How can a small helical protein cover an oily patch that is ringed with charges? That is the problem posed by this site on the GP-PDE domain-containing protein from Helicobacter. Nonpolar side chains benefit from leaving water, while charged ones need to stay wet or find a partner.

Target sequence: MIIIGYYPIVSESFSKISDIEGIDNTQGLVWFDSSDDKMFFLSRFCLQNNVPYAVKIENIKDLLIYANLKAKYVLLQKSPEKYQKIAETYLLDTKILYIIEEIEEIEEIAKMGIDGVIFEQVLC

Starting minibinder, 77 residues: SIEEKIAAAIEEAQEQGFSRPIVAFLTEMFMELAALLARAEEEGGEESEEGEEEVEELQEKLSMLYEIARSLLRKRQ

Structure prediction before any mutation:
Amino acid sequence: MIIIGYYPIVSESFSKISDIEGIDNTQGLVWFDSSDDKMFFLSRFCLQNNVPYAVKIENIKDLLIYANLKAKYVLLQKSPEKYQKIAETYLLDTKILYIIEEIEEIEEIAKMGIDGVIFEQVLC
Amino acid sequence: SIEEKIAAAIEEAQEQGFSRPIVAFLTEMFMELAALLARAEEEGGEESEEGEEEVEELQEKLSMLYEIARSLLRKRQ
Repeated sequence: MIIIGYYPIVSESFSKISDIEGIDNTQGLVWFDSSDDKMFFLSRFCLQNNVPYAVKIENIKDLLIYANLKAKYVLLQKSPEKYQKIAETYLLDTKILYIIEEIEEIEEIAKMGIDGVIFEQVLC
Repeated sequence: SIEEKIAAAIEEAQEQGFSRPIVAFLTEMFMELAALLARAEEEGGEESEEGEEEVEELQEKLSMLYEIARSLLRKRQ
């Protein structure tokens, strides 16, 4: 299981961006809400320039689209088990990160077979 | 025209020193949409409701590309 944002585990830093100039000026992994990715402008820029990125999504359609646009992660607030089933069915390379607040949530999420978790404070 | 506005916006971005990846991406997105629009118009885009809708959607995407380019230029001022 991938764990992002919990000492002592070394994990990627996530930088929120709102435009392609922000991507150009950022080192490491960028992230954005799917609602901010008009015409897939941010995701296509990342893909073209080999910039690793994550997208906060609200539906299964977006999981499939962003997996084809080679998102490294998708970020979820609810129903991770539904998304994970789809990702495993189609052998998606994109990994699912469920957003958690407390380490105590990890065991239940792990029992669901979810790819990983990310602490909410990493996205702030 | 919207195409002329986009071309001018891209030129302005280049003159303002936006990076090569940004200028190239704006150019590629523009050329992609313009080519799709030209093809849709050649295939009789006004001959059917679906063809007419496709032309309108592509024109809206070009307008959105223009607004994105203008937003980038405004942030530097």

The target's I20, M39, F41 and F45 form the patch, bordered by acidic D19, E21 and D24 and basic K38 and R44. The binder meets it with helices 2 and 3 and the loop before helix 2. All structures and binding effects here are computed predictions, and none has been measured. Each candidate mutates the best design so far, initially the starting binder.

## Candidate 1

What happens with L26H and L65Y?

Result: The candidate is far inferior by the score. Both binder leucines, one each from helices 2 and 3, originally rest against target F41. The mutant cannot be placed reliably, so its contacts are unknown, but polar rings may fit poorly beside that phenylalanine.

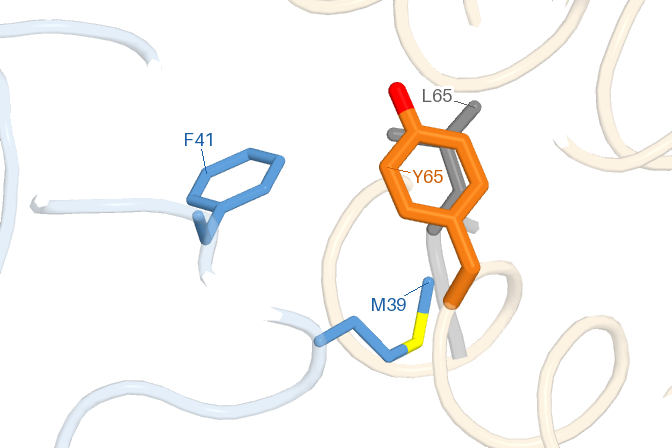
L65Y near target M39 and F41, with the old side chain gray, the new one orange and target residues blue. Here and below, any dashes link polar atoms that lie close in one sampled model; some don't hold up in repeat predictions, and the text doesn't count them.

## Candidate 2

How do I22T and M64Y fare?

Result: By the score, they are inferior. Binder I22 in helix 2 contacts target I20, E21, D24 and F45, and threonine trades that coverage for a hydrogen bond to D24. Binder Y64 extends its reach from target M39 to K38 and F41, but this may not repay the lost packing.

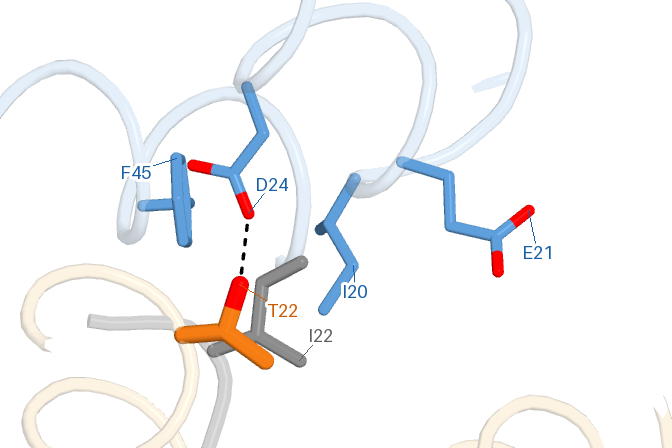
I22T among target I20, E21, D24 and F45.

## Candidate 3

What follows from M64V and L72R in helix 3?

Result: The design is far inferior by the score, with no dependable binding geometry. Binder M64 originally meets target M39, and L72 meets target D19 and I20. Valine shortens one side chain, while arginine may bring charge too near the target's isoleucine.

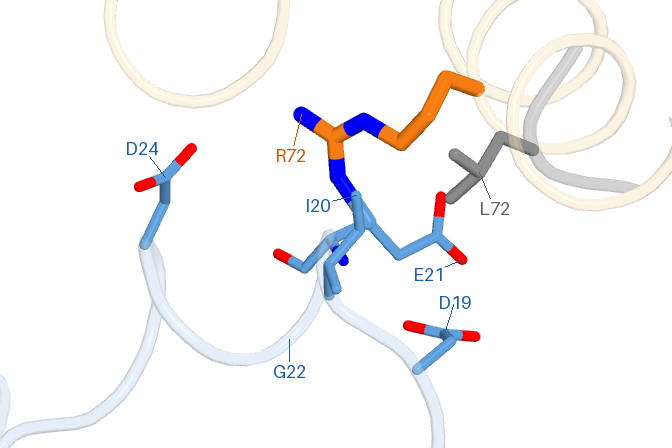
L72R near target D19, I20, E21 and D24.

## Candidate 4

What do F25Y and R76N do?

Result: They leave the candidate far inferior by the score, and its placement uncertain. Binder F25 in helix 2 originally lies against target F41, R44 and F45, while R76 in helix 3 pairs with target E21. Burying a hydroxyl or removing that salt bridge could each be costly.

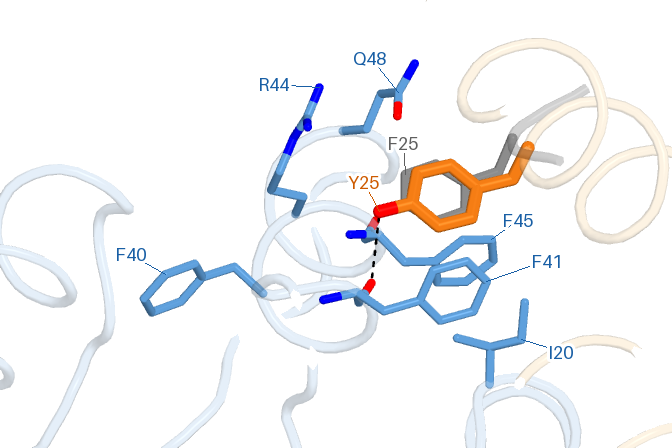
F25Y beside target I20, F41, R44 and F45.

## Candidate 5

What if E28K and E32R reverse two charges on helix 2?

Result: This version is far inferior by the score. Binder E28's hydrogen bond to target Q48 dwindles to a glancing contact. Binder E32's salt bridge with target R44 gives way to two neighboring positive charges, so repulsion probably contributes.

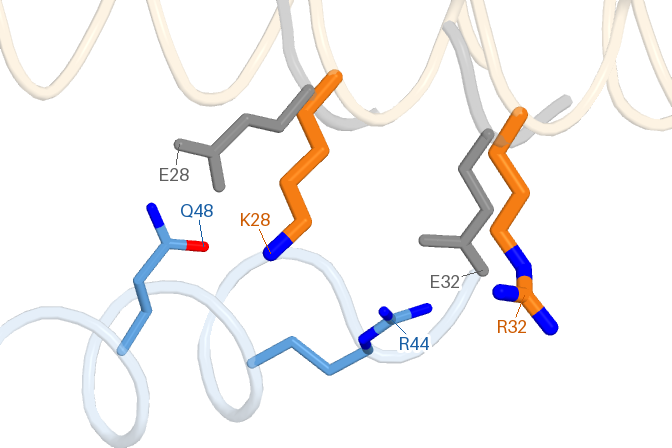
E32R and E28K opposite target R44 and Q48.

## Candidate 6

How does the binder respond to S19H and P21L?

Result: It is inferior by the score. In the binder's loop, S19 hydrogen-bonds to target D24, which histidine only grazes. Binder L21 keeps proline's contact with target F45, but I22 also loses touch with target D24, suggesting a poorer fit around that acid.

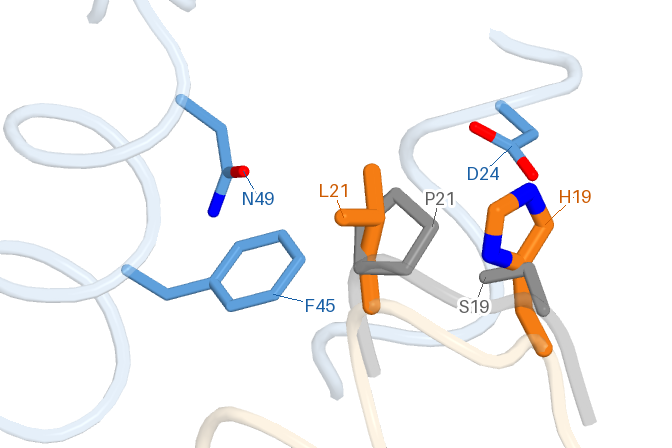
P21L and S19H near target D24, F45 and N49.

## Candidate 7

What comes of redistributing bulk with I22W and F25I?

Result: The pair is inferior by the score. Binder I25 retains phenylalanine's partners, but W22 no longer contacts target D24, and binder S19 loses its hydrogen bond there. The large indole may displace the neighboring loop, or isoleucine may fill its space less well.

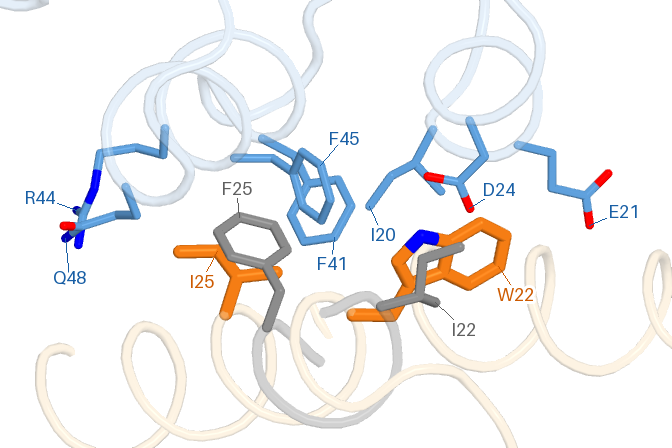
F25I and I22W facing target I20, D24, F41 and F45.

## Candidate 8

Where do K61F and M64D leave the design?

Result: By the score, it is inferior. Binder position 61 only brushes target M39 with either side chain. Binder D64 keeps contact with M39 and gains a salt bridge to target K38, which may not offset the cost of placing charge beside methionine.

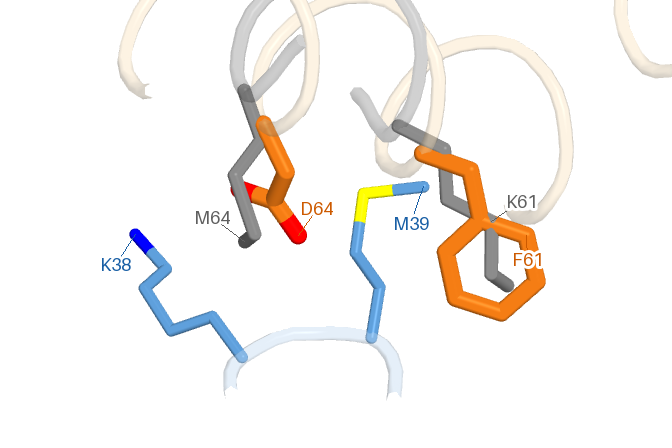
M64D and K61F beside target K38 and M39.

## Candidate 9

What is the effect of F25W with E28R?

Result: The mutant is far inferior by the score, and no trustworthy complex emerges. Tryptophan may be too large for binder F25's place against target F41 and F45. Arginine also replaces the hydrogen-bond partner of target Q48 and could repel target R44.

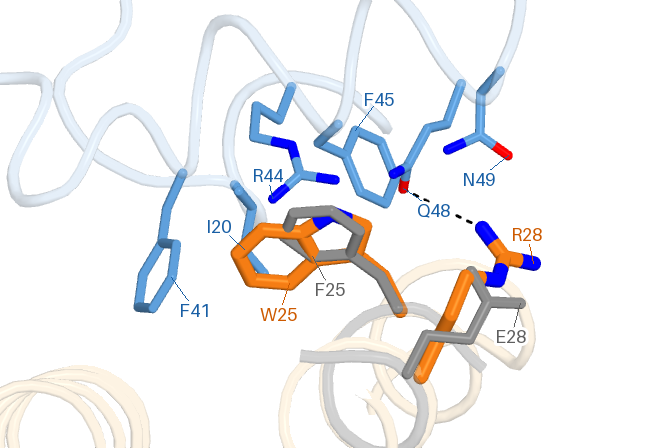
F25W and E28R near target F41, R44, F45 and Q48.

## Candidate 10

What happens with P21N and I68M?

Result: The candidate is superior by the score, and both mutations carry forward. Binder N21 keeps the contact with target F45, adds one with N49 and hydrogen-bonds to D24. On helix 3, binder M68 spans target I20 and F41, where isoleucine reaches only F41. Either gain could outweigh the lost contacts of binder L26 with target F41 and binder E28 with target Q48.

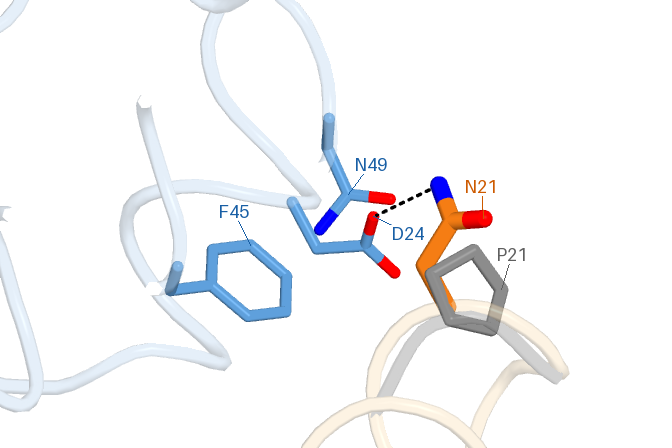
P21N beside target D24, F45 and N49.

## Candidate 11

How do L65H and K75R compare with the best design so far?

Result: They are far inferior by the score, leaving the binding geometry unresolved. Arginine keeps the charge that binder K75 offers target D19, though with a different shape. Histidine replaces a leucine against target F41, so polarity at position 65 is a suspect, as in candidate 1.

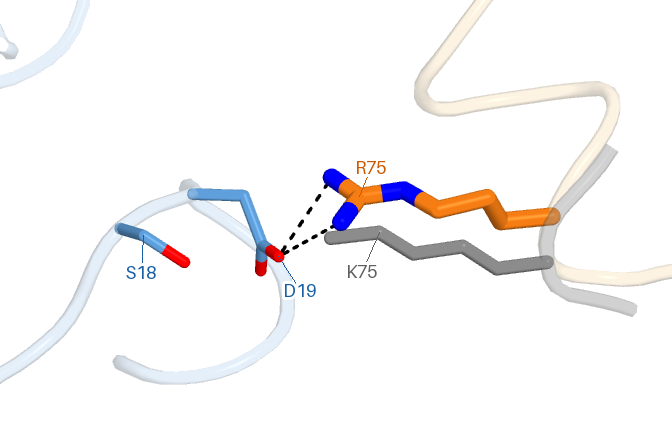
K75R near target S18 and D19.

## Candidate 12

What do S19R and L72S bring?

Result: The design is far inferior by the score and cannot be positioned with confidence. Arginine is much longer than the binder serine that bonds to target D24. At binder position 72, serine probably leaves target I20 without leucine's nonpolar cover.

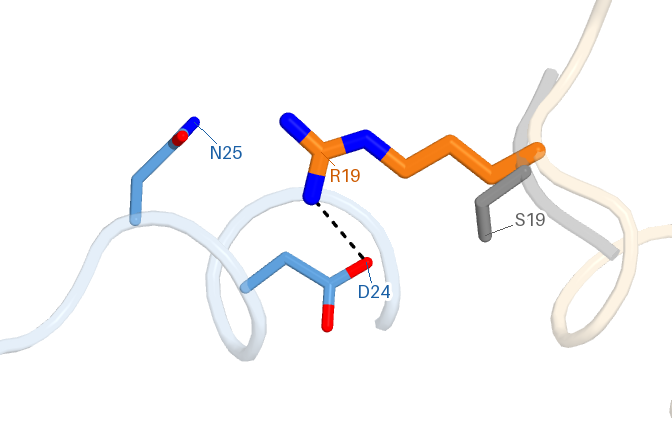
S19R near target D24 and N25.

## Candidate 13

What follows from A34S and K61A?

Result: By the score, this candidate is superior, and both mutations join the best design so far. Binder position 34 has no consistent target contact before or after. Binder A61 touches target M39, as lysine does in the parent, while binder L33 newly meets target F41 and M64 meets target K38. Trimming the lysine may let the helices settle, but the two mutations' effects cannot be separated.

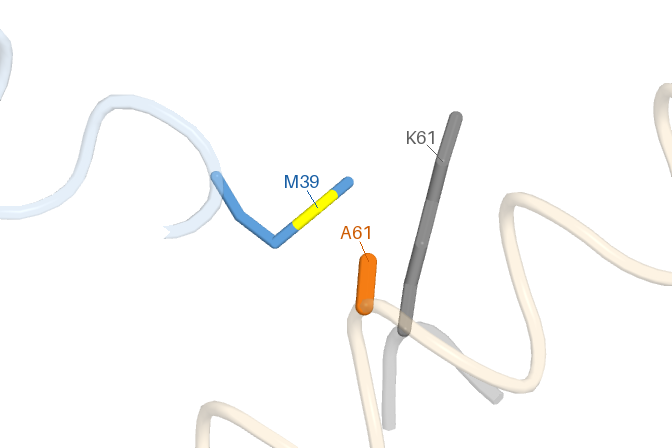
K61A beside target M39.

## Candidate 14

How do A24N and E52R fare?

Result: The candidate is about level by the score, and neither mutation is kept. Binder position 24 merely skims target Q48 in both forms, and position 52 makes no lasting contact, consistent with the lack of change.

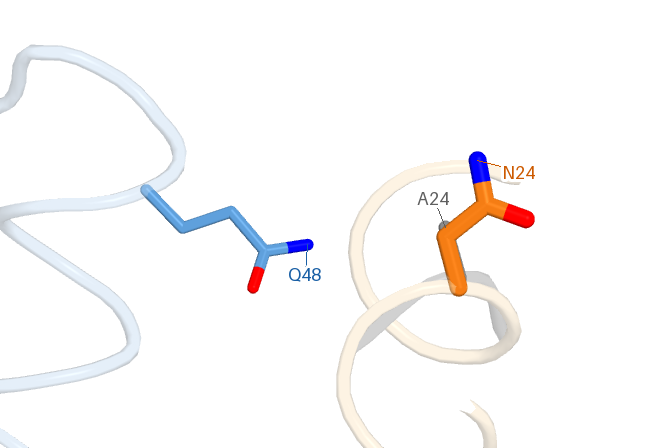
A24N near target Q48.

## Candidate 15

What if the binder takes F18W and E32M?

Result: It is inferior by the score. Binder M32 still touches target R44 but cannot form glutamate's salt bridge, a likely cost. In the loop, W18 makes fuller contact with target E21, which loses binder I22 and swaps binder R76 for K75 as its charged partner.

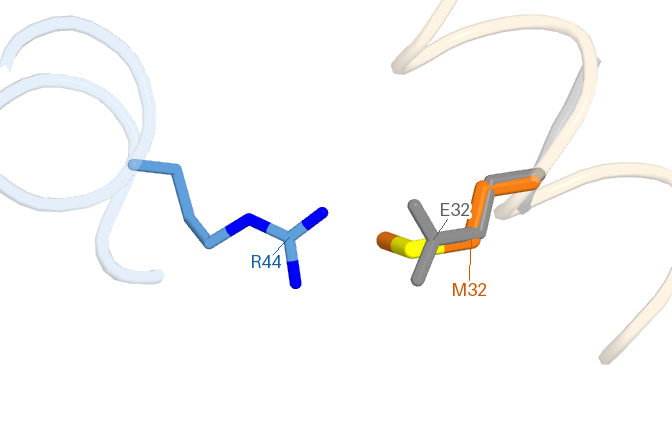
E32M opposite target R44.

## Candidate 16

What comes of A61F and L72F on helix 3?

Result: The pair is far inferior by the score. Binder F61 still meets target M39, and F72 keeps target I20 while adding E21. The contacts do not explain so large a drop, though crowding by the rings is possible.

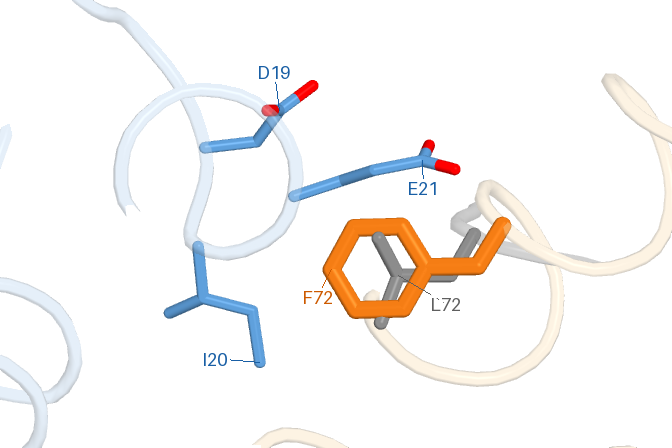
L72F beside target D19, I20 and E21.

## Candidate 17

Where do N21H and F25Y lead?

Result: By the score, the design is far inferior. Binder H21 keeps target D24 and N49 as partners but loses F45. Binder Y25 retains its neighbors and adds a hydrogen bond to the backbone of target F41. That bond may not pay for taking the hydroxyl out of water, which fits candidate 4, although neither candidate isolates F25Y.

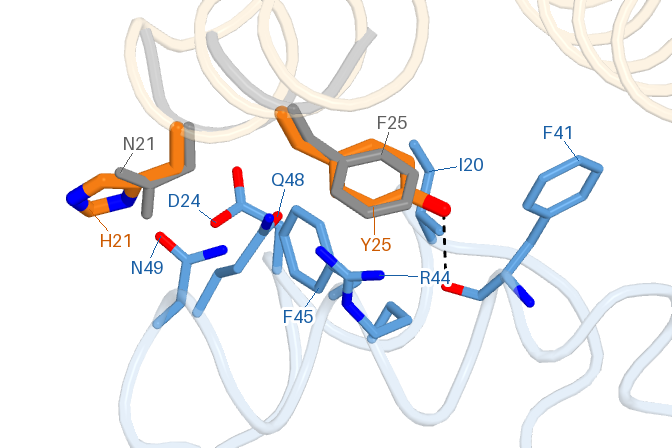
F25Y and N21H among target D24, F41, F45 and N49.

## Candidate 18

What is the effect of Q14K and S63R?

Result: The design is roughly unchanged by the score, and the mutations are not carried forward. These binder positions, on helices 1 and 3, have no persistent target contact before or after, so the new charges probably stay in water.

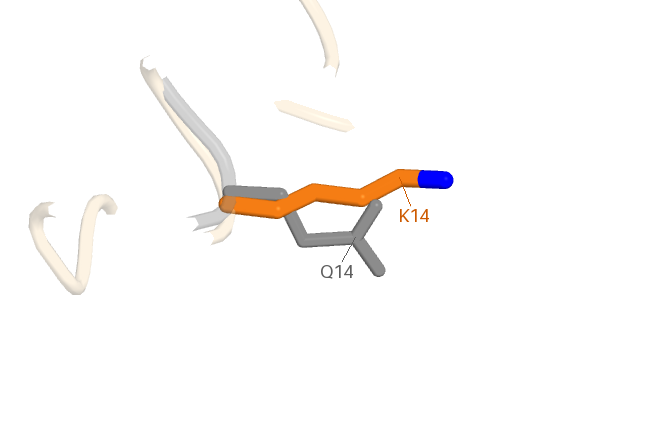
Q14K, with no target residue near enough to draw.

## What this target wants

The best design overall is candidate 13, carrying P21N, A34S, K61A and I68M. It is far superior to the start by the score, and its interface is predicted with confidence.

Final sequence: SIEEKIAAAIEEAQEQGFSRNIVAFLTEMFMELSALLARAEEEGGEESEEGEEEVEELQEALSMLYEMARSLLRKRQ

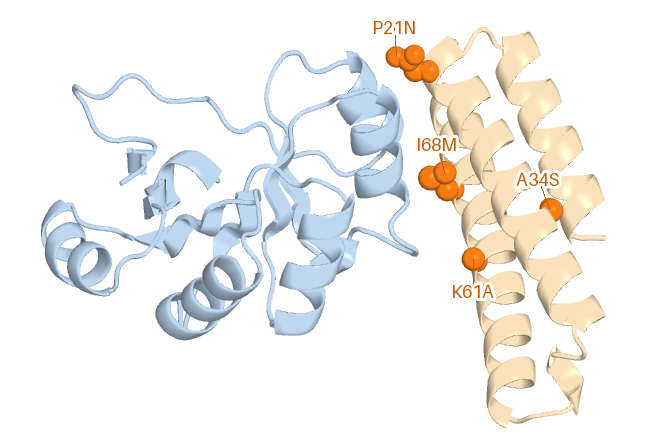
The final complex, with the target pale blue, the binder pale orange and the mutated side chains as orange spheres.

The predictions favor a nonpolar center of moderate bulk. Binder I22, F25, M29 and L33 on helix 2, with L65, M68 and L72 on helix 3, together cover target I20, F41 and F45. Small A61 and flexible M64 on the binder meet target M39.

Around that center, they favor matched polar partners: compact hydrogen-bond donors S19 and N21 for target D24, acidic E28 and E32 for target Q48 and R44, and basic K75 and R76 for target D19 and E21.

They disfavor positive charge facing target R44, polar replacements at binder positions 65 and 72, larger rings at 22, 61 and 72, and every replacement tried for F25. Because the mutations come in pairs, these preferences are inferences. An added hydrogen bond or salt bridge does not ensure better predicted binding, so each is best weighed against the packing it may disturb.